The target was the DUF4405 domain-containing protein from Methanospirillum.

Target sequence: MNRREIHKQVAYPLMACTGIMFITGLGITEPGIITPLTFGLFDKFISFRIHTFLWGPFCILCIIHIWLTKTTHPKKQ

Starting binder sequence: DDEAEEEQRRAIAVSLTAFPKLMKVLWKQVKDDDDDDDDDDDDEKLEREFPALLVVFIASQIKLVIIDIRKEQQ

Backbone model:
Amino acid sequence: MNRREIHKQVAYPLMACTGIMFITGLGITEPGIITPLTFGLFDKFISFRIHTFLWGPFCILCIIHIWLTKTTHPKKQ
Amino acid sequence: DDEAEEEQRRAIAVSLTAFPKLMKVLWKQVKDDDDDDDDDDDDEKLEREFPALLVVFIASQIKLVIIDIRKEQQ
């Protein structure tokens, strides 16, 4: 597996985590909007739990992604 | 009370601004690296700003949680 494939493999989960963090963050602050749109899946309690739980893995993915970006694109000037 | 709500709305606004930019950069990274033909100035600027966008987005999400916890305790 080359570095470009690893970079893409990290980018996919990072996109998913970013989207989930955004939705759950809104579910915490605007549950009157997010809960109905998600058919009751993301109420305030569930959104808070997911947001807090996912924060750790999201930070790890961000660090790995930034490090891979530096390694993968050193010649991109 | 009104200050906490304004701070929360500002954090939401930052999240709304950063999220599309983050998704755009990530989407370009997921695509094949052969899209040099669509190299707009804004896209290259976003790639250079990507780490800062991540930090800003993370900070805004932490603020949303902290502000909400403070509102629940009051």

All structures and outcomes here were predicted computationally, and none was tested by experiment.

## Round 1

The starting binder, as the first template, received Met23 to Tyr, Leu26 to Trp and Leu64 to Tyr. On the target, Met23 had touched Met15 and Thr18; Leu26 had touched Ala11, Leu14, Met15 and His65; and Leu64 had touched Gly25 and Thr29.

The predicted loss was large, and the template stayed. No reliable pose emerged, perhaps because three bulky rings could not all fit.

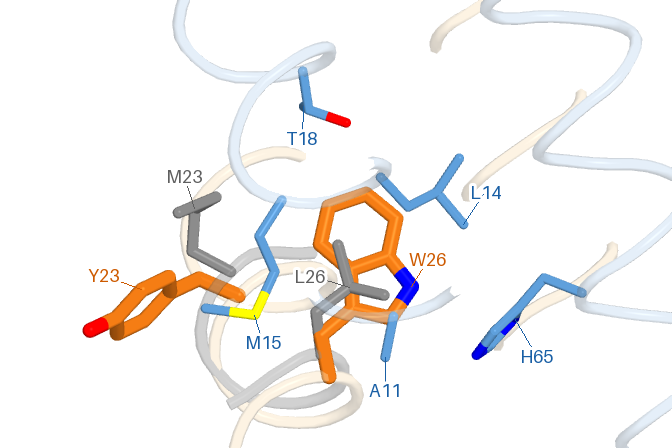
Binder Leu26 to Trp and Met23 to Tyr (old side chains gray, new orange), with target Ala11, Leu14, Met15, Thr18 and His65 (blue). Each close-up shows one of several predicted models, with close polar atoms joined by dashes; the text goes by what most predictions agree on, which may be fewer bonds.

## Round 2

The edits were Asp33 to Val and Pro51 to Ile. The old residues had rested against target Arg4 and Ile66, respectively.

The pair was computed to be favorable and entered the template. Val33 reached target His7 as well as Arg4, Ile51 grazed Ile66, and binder Asp34 gained a salt bridge to target Lys8. Better packing at position 33 or a steadier second helix without proline could explain the gain.

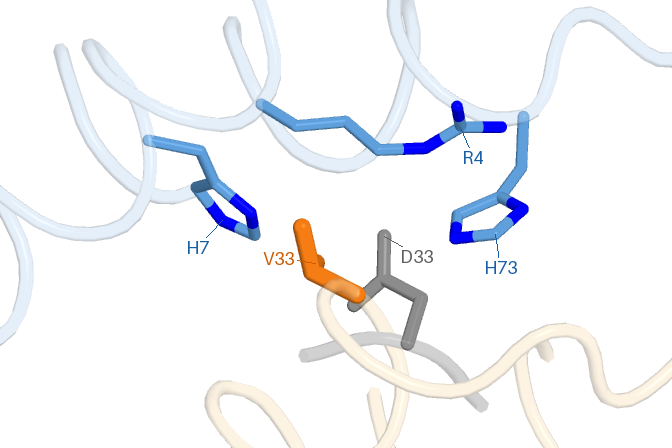
Binder Asp33 to Val with target Arg4, His7 and His73, the old binder overlaid on the new pose.

## Round 3

Phe57 to His came with Leu64 to Phe. Phe57 had sat among target Thr18, Met21, Phe22 and Phe58, and Leu64 against target Gly25 and Thr29.

The predicted effect was negative, and both edits were dropped. The binder shifted, with His57 hydrogen-bonding to target Trp55 and Phe64 meeting target Phe48. Polar histidine may have suited the largely hydrophobic patch poorly, though neither edit was isolated.

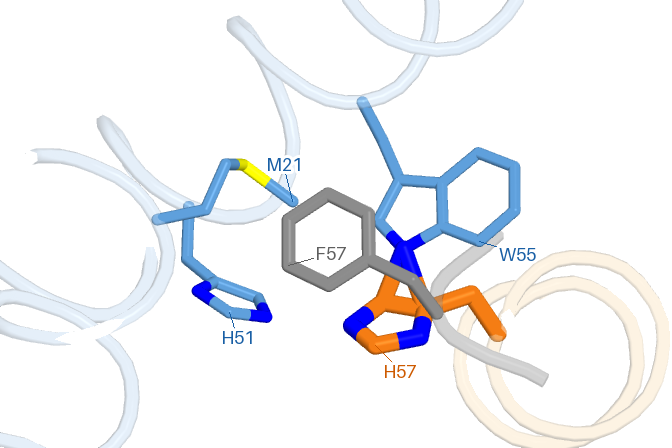
Binder Phe57 to His with target Met21, His51 and Trp55, the old binder overlaid on the new pose.

## Round 4

This round tried Leu16 to Ile and Ile51 to Arg. Leu16 had leaned on target Phe22, while Ile51 had skimmed target Ile66.

Predicted binding was essentially unchanged, so the template stood. Both replacements kept those contacts, suggesting some tolerance at these positions.

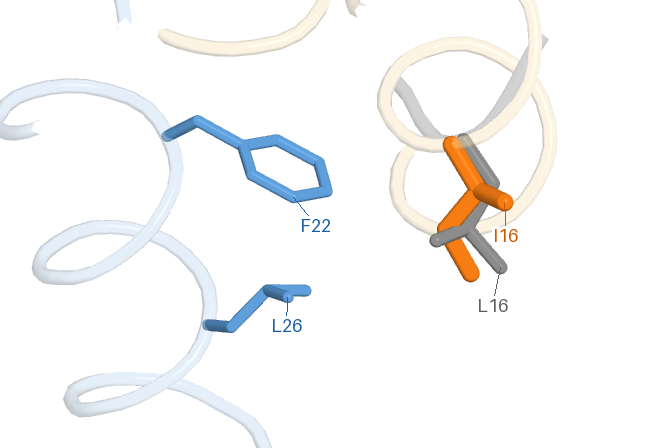
Binder Leu16 to Ile with target Phe22 and Leu26.

## Round 5

The edits were Asp2 to Pro, Gln8 to Lys and Glu47 to Leu. Asp2 had lacked a stable contact, Gln8 had touched target Thr29, and Glu47 had touched target Thr69 and formed a salt bridge with Lys70.

The set was predicted to improve binding and was kept. Binder Lys8 paired with target Glu30, Leu47 lay against target Ile66, Thr69 and Lys70, and Pro2 remained unengaged. The new charge pair and hydrophobic packing plausibly outweighed the lost bridge.

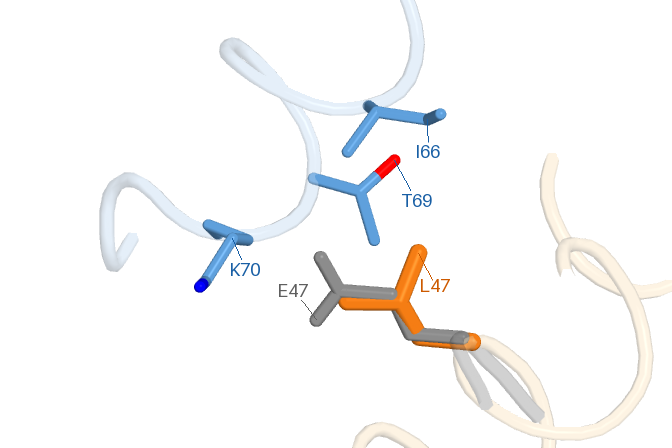
Binder Glu47 to Leu with target Ile66, Thr69 and Lys70.

## Round 6

Asp43 to Val and Lys71 to Arg altered two second-helix residues without lasting target contacts.

They were computed to be strongly unfavorable and were discarded. Val43 met target His73 and Arg71 found no partner, but the binder moved and lost its salt bridge to target Glu30. The contacts did not explain the move.

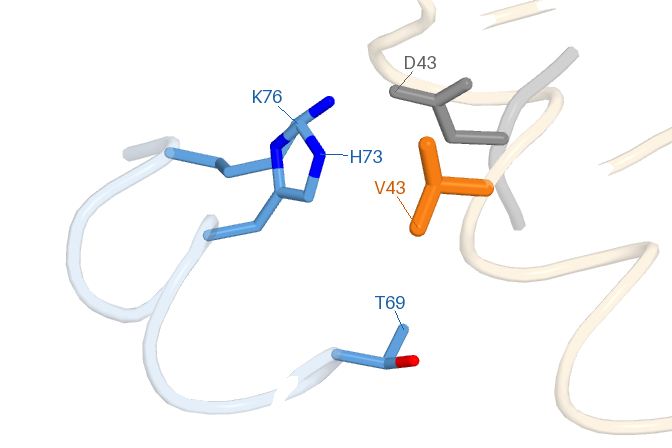
Binder Asp43 to Val with target Thr69, His73 and Lys76.

## Round 7

Leu16 to Pro accompanied Asp32 to Gln. Leu16 had touched target Phe22; Asp32 had no regular partner.

A large predicted loss left the template unchanged. Pro16 still met Phe22 and Gln32 stayed free, while binder Ile12 lost target Leu26. Proline lacks a backbone hydrogen-bond donor and may have distorted the middle of the first helix.

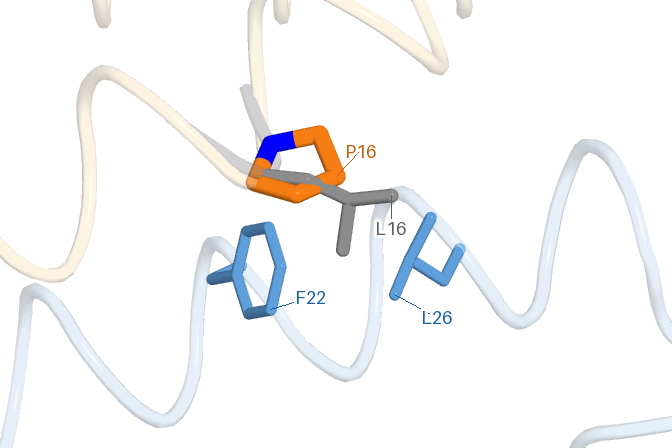
Binder Leu16 to Pro with target Phe22 and Leu26.

## Round 8

Asp32 to Leu was combined with Asp43 to Val. Neither aspartate had consistently touched the target.

The predicted effect was positive, and both were carried forward. Val43 packed against target His73, which Leu32 brushed, so nonpolar side chains may have suited this edge. The same valine had appeared in round 6, indicating that the accompanying edit mattered.

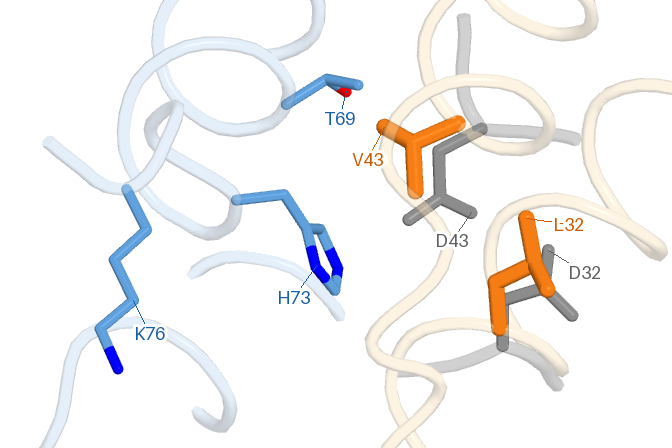
Binder Asp43 to Val and Asp32 to Leu with target Thr69, His73 and Lys76.

## Round 9

The binder received Lys8 to Gln, Val33 to Asp and Asp68 to Ser. Lys8 had bonded to target Glu30 and the Thr29 backbone, Val33 had touched target Arg4 and His7, and Asp68 had touched target Ile28 and paired with Lys44.

These edits were predicted to impair binding severely and were dropped. In a shifted pose, Gln8 met target Phe48, Asp33 paired with target Lys8, and Ser68 had no stable partner. The new salt bridge apparently could not replace those removed.

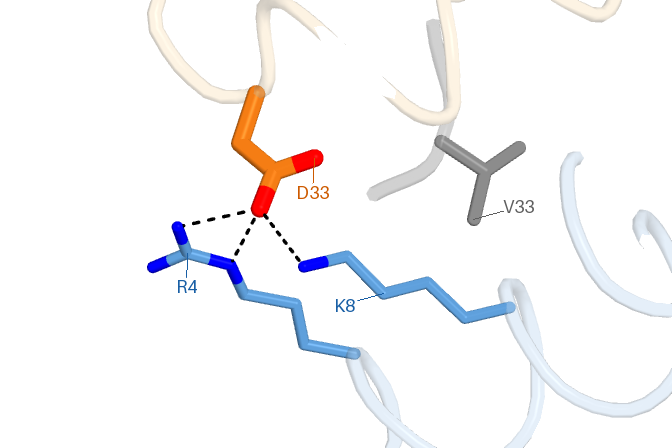
Binder Val33 to Asp with target Arg4 and Lys8, the old binder overlaid on the new pose.

## Round 10

The edits were Leu16 to Thr and Asp38 to Ala. Leu16 had contacted target Phe22, whereas Asp38, in the binder's loop, had no persistent contact.

A predicted gain made this the template. Thr16 only grazed Phe22 and Ala38 added no contact, so the interface offered no clear explanation.

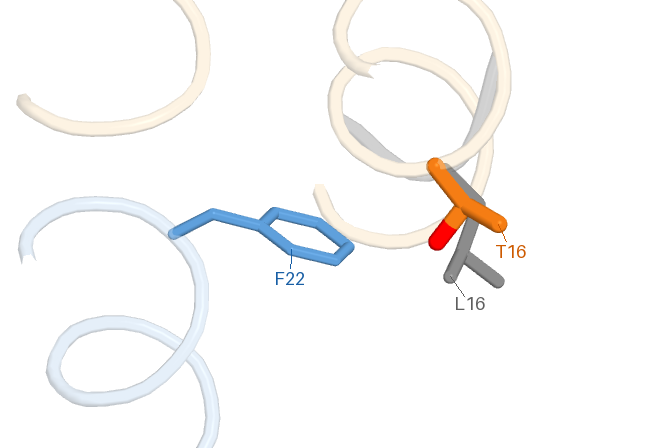
Binder Leu16 to Thr with target Phe22.

## Round 11

Gln29 to Ser joined Asp68 to Ser. Gln29 had packed against and hydrogen-bonded to target His65; Asp68 had engaged target Ile28 and Lys44.

The pair was computed to be unfavorable and was not kept. Ser29 retained only the hydrogen bond, and Ser68 scarcely reached target Ile28, Thr29 and Lys44. The missing packing, the missing salt bridge or both were probably responsible.

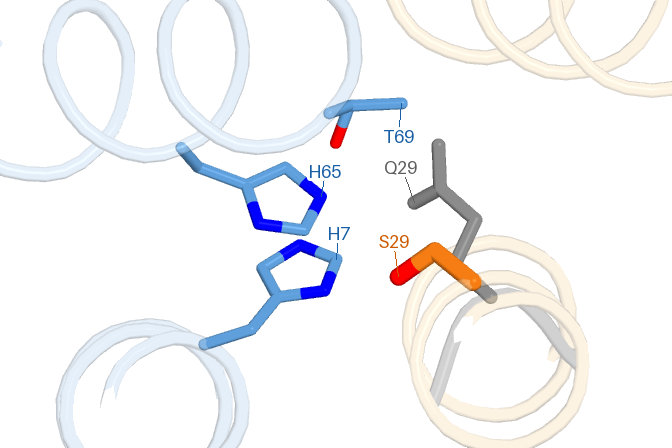
Binder Gln29 to Ser with target His7, His65 and Thr69.

## Round 12

This round combined Leu22 to Ser, Gln29 to Asp and Leu64 to Ile. The old residues had touched target Thr18 (lightly), His65 and Thr29, respectively.

The predicted effect was strongly negative, and the template stayed. Ser22 lost contact, Asp29 hydrogen-bonded to target His7 and His65, and Ile64 kept Thr29. Reduced packing, or the lower helix propensity of serine and aspartate, may have outweighed the added bond.

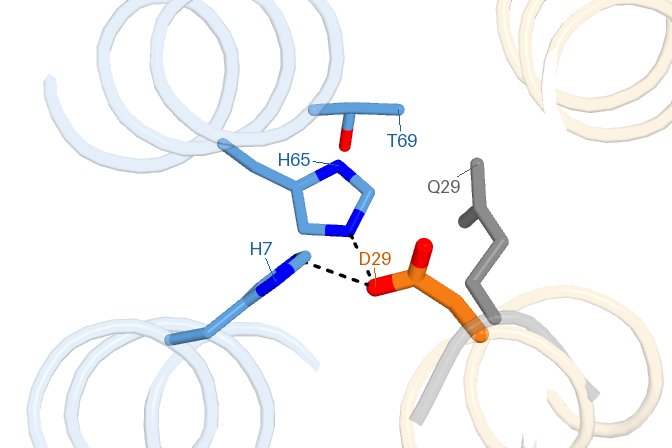
Binder Gln29 to Asp with target His7, His65 and Thr69.

## Round 13

The edits were Val33 to Thr, Glu44 to Leu and Glu72 to Gln. Val33 had nestled against target Arg4, His7 and Lys8, Glu44 had been unengaged, and Glu72 had paired with target Lys44.

The set gave a large predicted loss and was discarded. The binder shifted, Thr33 only brushed the valine's partners, and neither Leu44 nor Gln72 held a contact. Neutralizing position 72 may have released an anchor, though the other edits could have contributed.

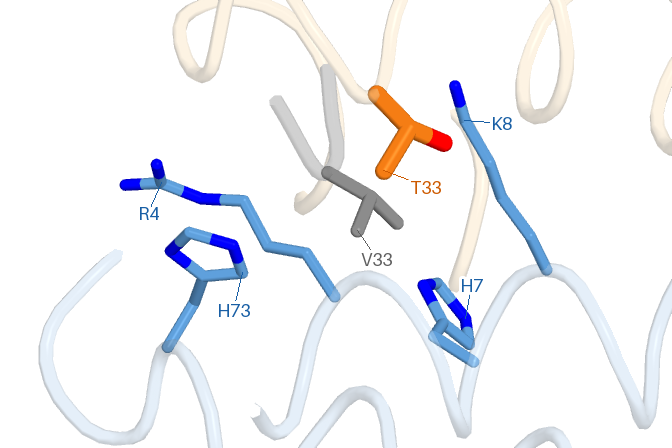
Binder Val33 to Thr with target Arg4, His7, Lys8 and His73.

## Round 14

Thr16 to Leu came with Met23 to Phe. Thr16 had skimmed target Phe22, and Met23 had spanned target Met15 and Thr18.

They were predicted to impair binding greatly, and neither was retained. Leu16 reached target Phe22, Gly25, Leu26 and Thr29, while Phe23 kept only Met15. Since earlier templates had carried Leu16, the rigid ring at position 23 seemed the likelier cause, though it was never tried alone.

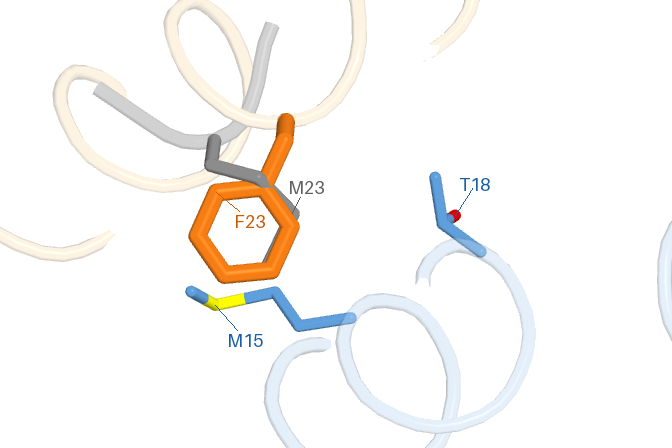
Binder Met23 to Phe with target Met15 and Thr18.

## Round 15

Leu22 to Tyr and Leu64 to Tyr replaced residues that had, respectively, grazed target Thr18 and rested on target Thr29.

The pair was computed to be highly unfavorable and was dropped. Tyr22 reached target Phe58, Tyr64 had no lasting contact, and the displaced binder lost its bridge to target Glu30. As in rounds 1 and 3, a ring at position 64 may have been too bulky.

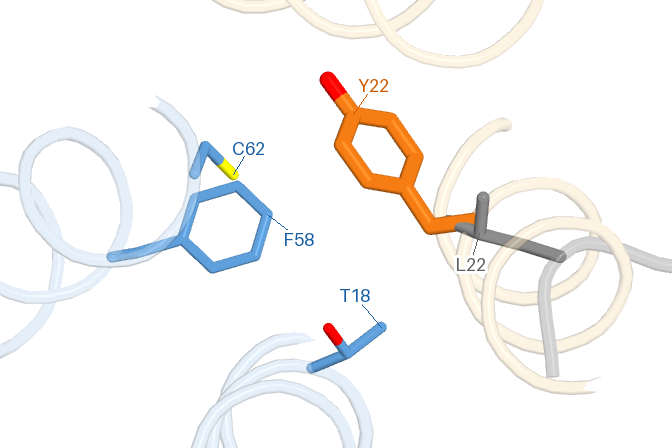
Binder Leu22 to Tyr with target Thr18, Phe58 and Cys62.

## Round 16

The edits were Leu22 to Val and Asp41 to Glu. Leu22 had lightly touched target Thr18; Asp41 had no steady partner.

The predicted effect was about neutral, and the template remained. Val22 still brushed Thr18 and Glu41 stayed free, consistent with conservative edits at lightly used positions.

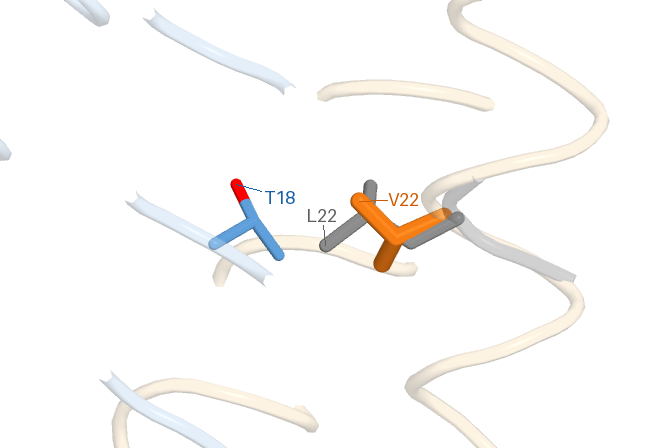
Binder Leu22 to Val with target Thr18.

## Final design

The best design was the round 10 template, a large predicted gain over the start, with a confidently modelled interface. It carried Pro2, Lys8, Thr16, Leu32, Val33, Ala38, Val43, Leu47 and Ile51.

Final sequence: DPEAEEEKRRAIAVSTTAFPKLMKVLWKQVKLVDDDDADDDDVEKLLREFIALLVVFIASQIKLVIIDIRKEQQ

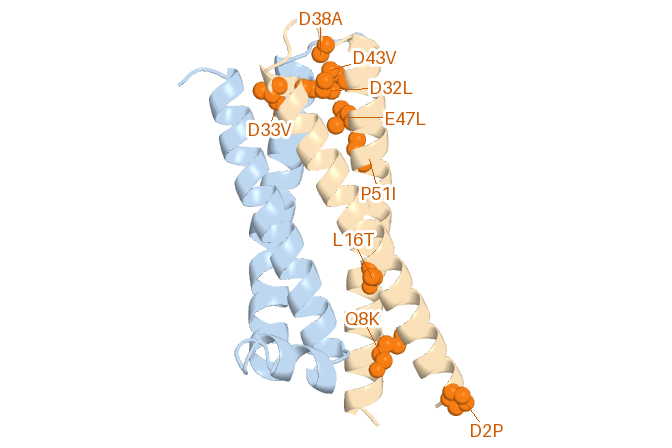
The final complex, with the target pale blue, the binder pale orange and side chains differing from the start as orange spheres.

## What the predictions favored

The predictions favored two binder helices with a hydrophobic center. Binder Phe19, Met23, Leu26 and Phe57 covered the target face from Leu14 to Phe22, while binder Leu47, Phe50, Leu54 and Ile58 followed target Trp55 to Lys70. Modest nonpolar residues, Val33 and Val43, met target His7 and His73.

Polar partners lined the edges: a positive residue at binder position 8 for target Glu30, acids at 68 and 72 for target Lys44, and glutamine at 29 for target His65.

The predictions disfavored designs with aromatic rings at binder positions 23 or 64, histidine at 57, proline at 16, shorter side chains at 29, polar ones at 33, or neutral ones at 68 or 72. Because edits always came in groups, each single-position preference remained an inference.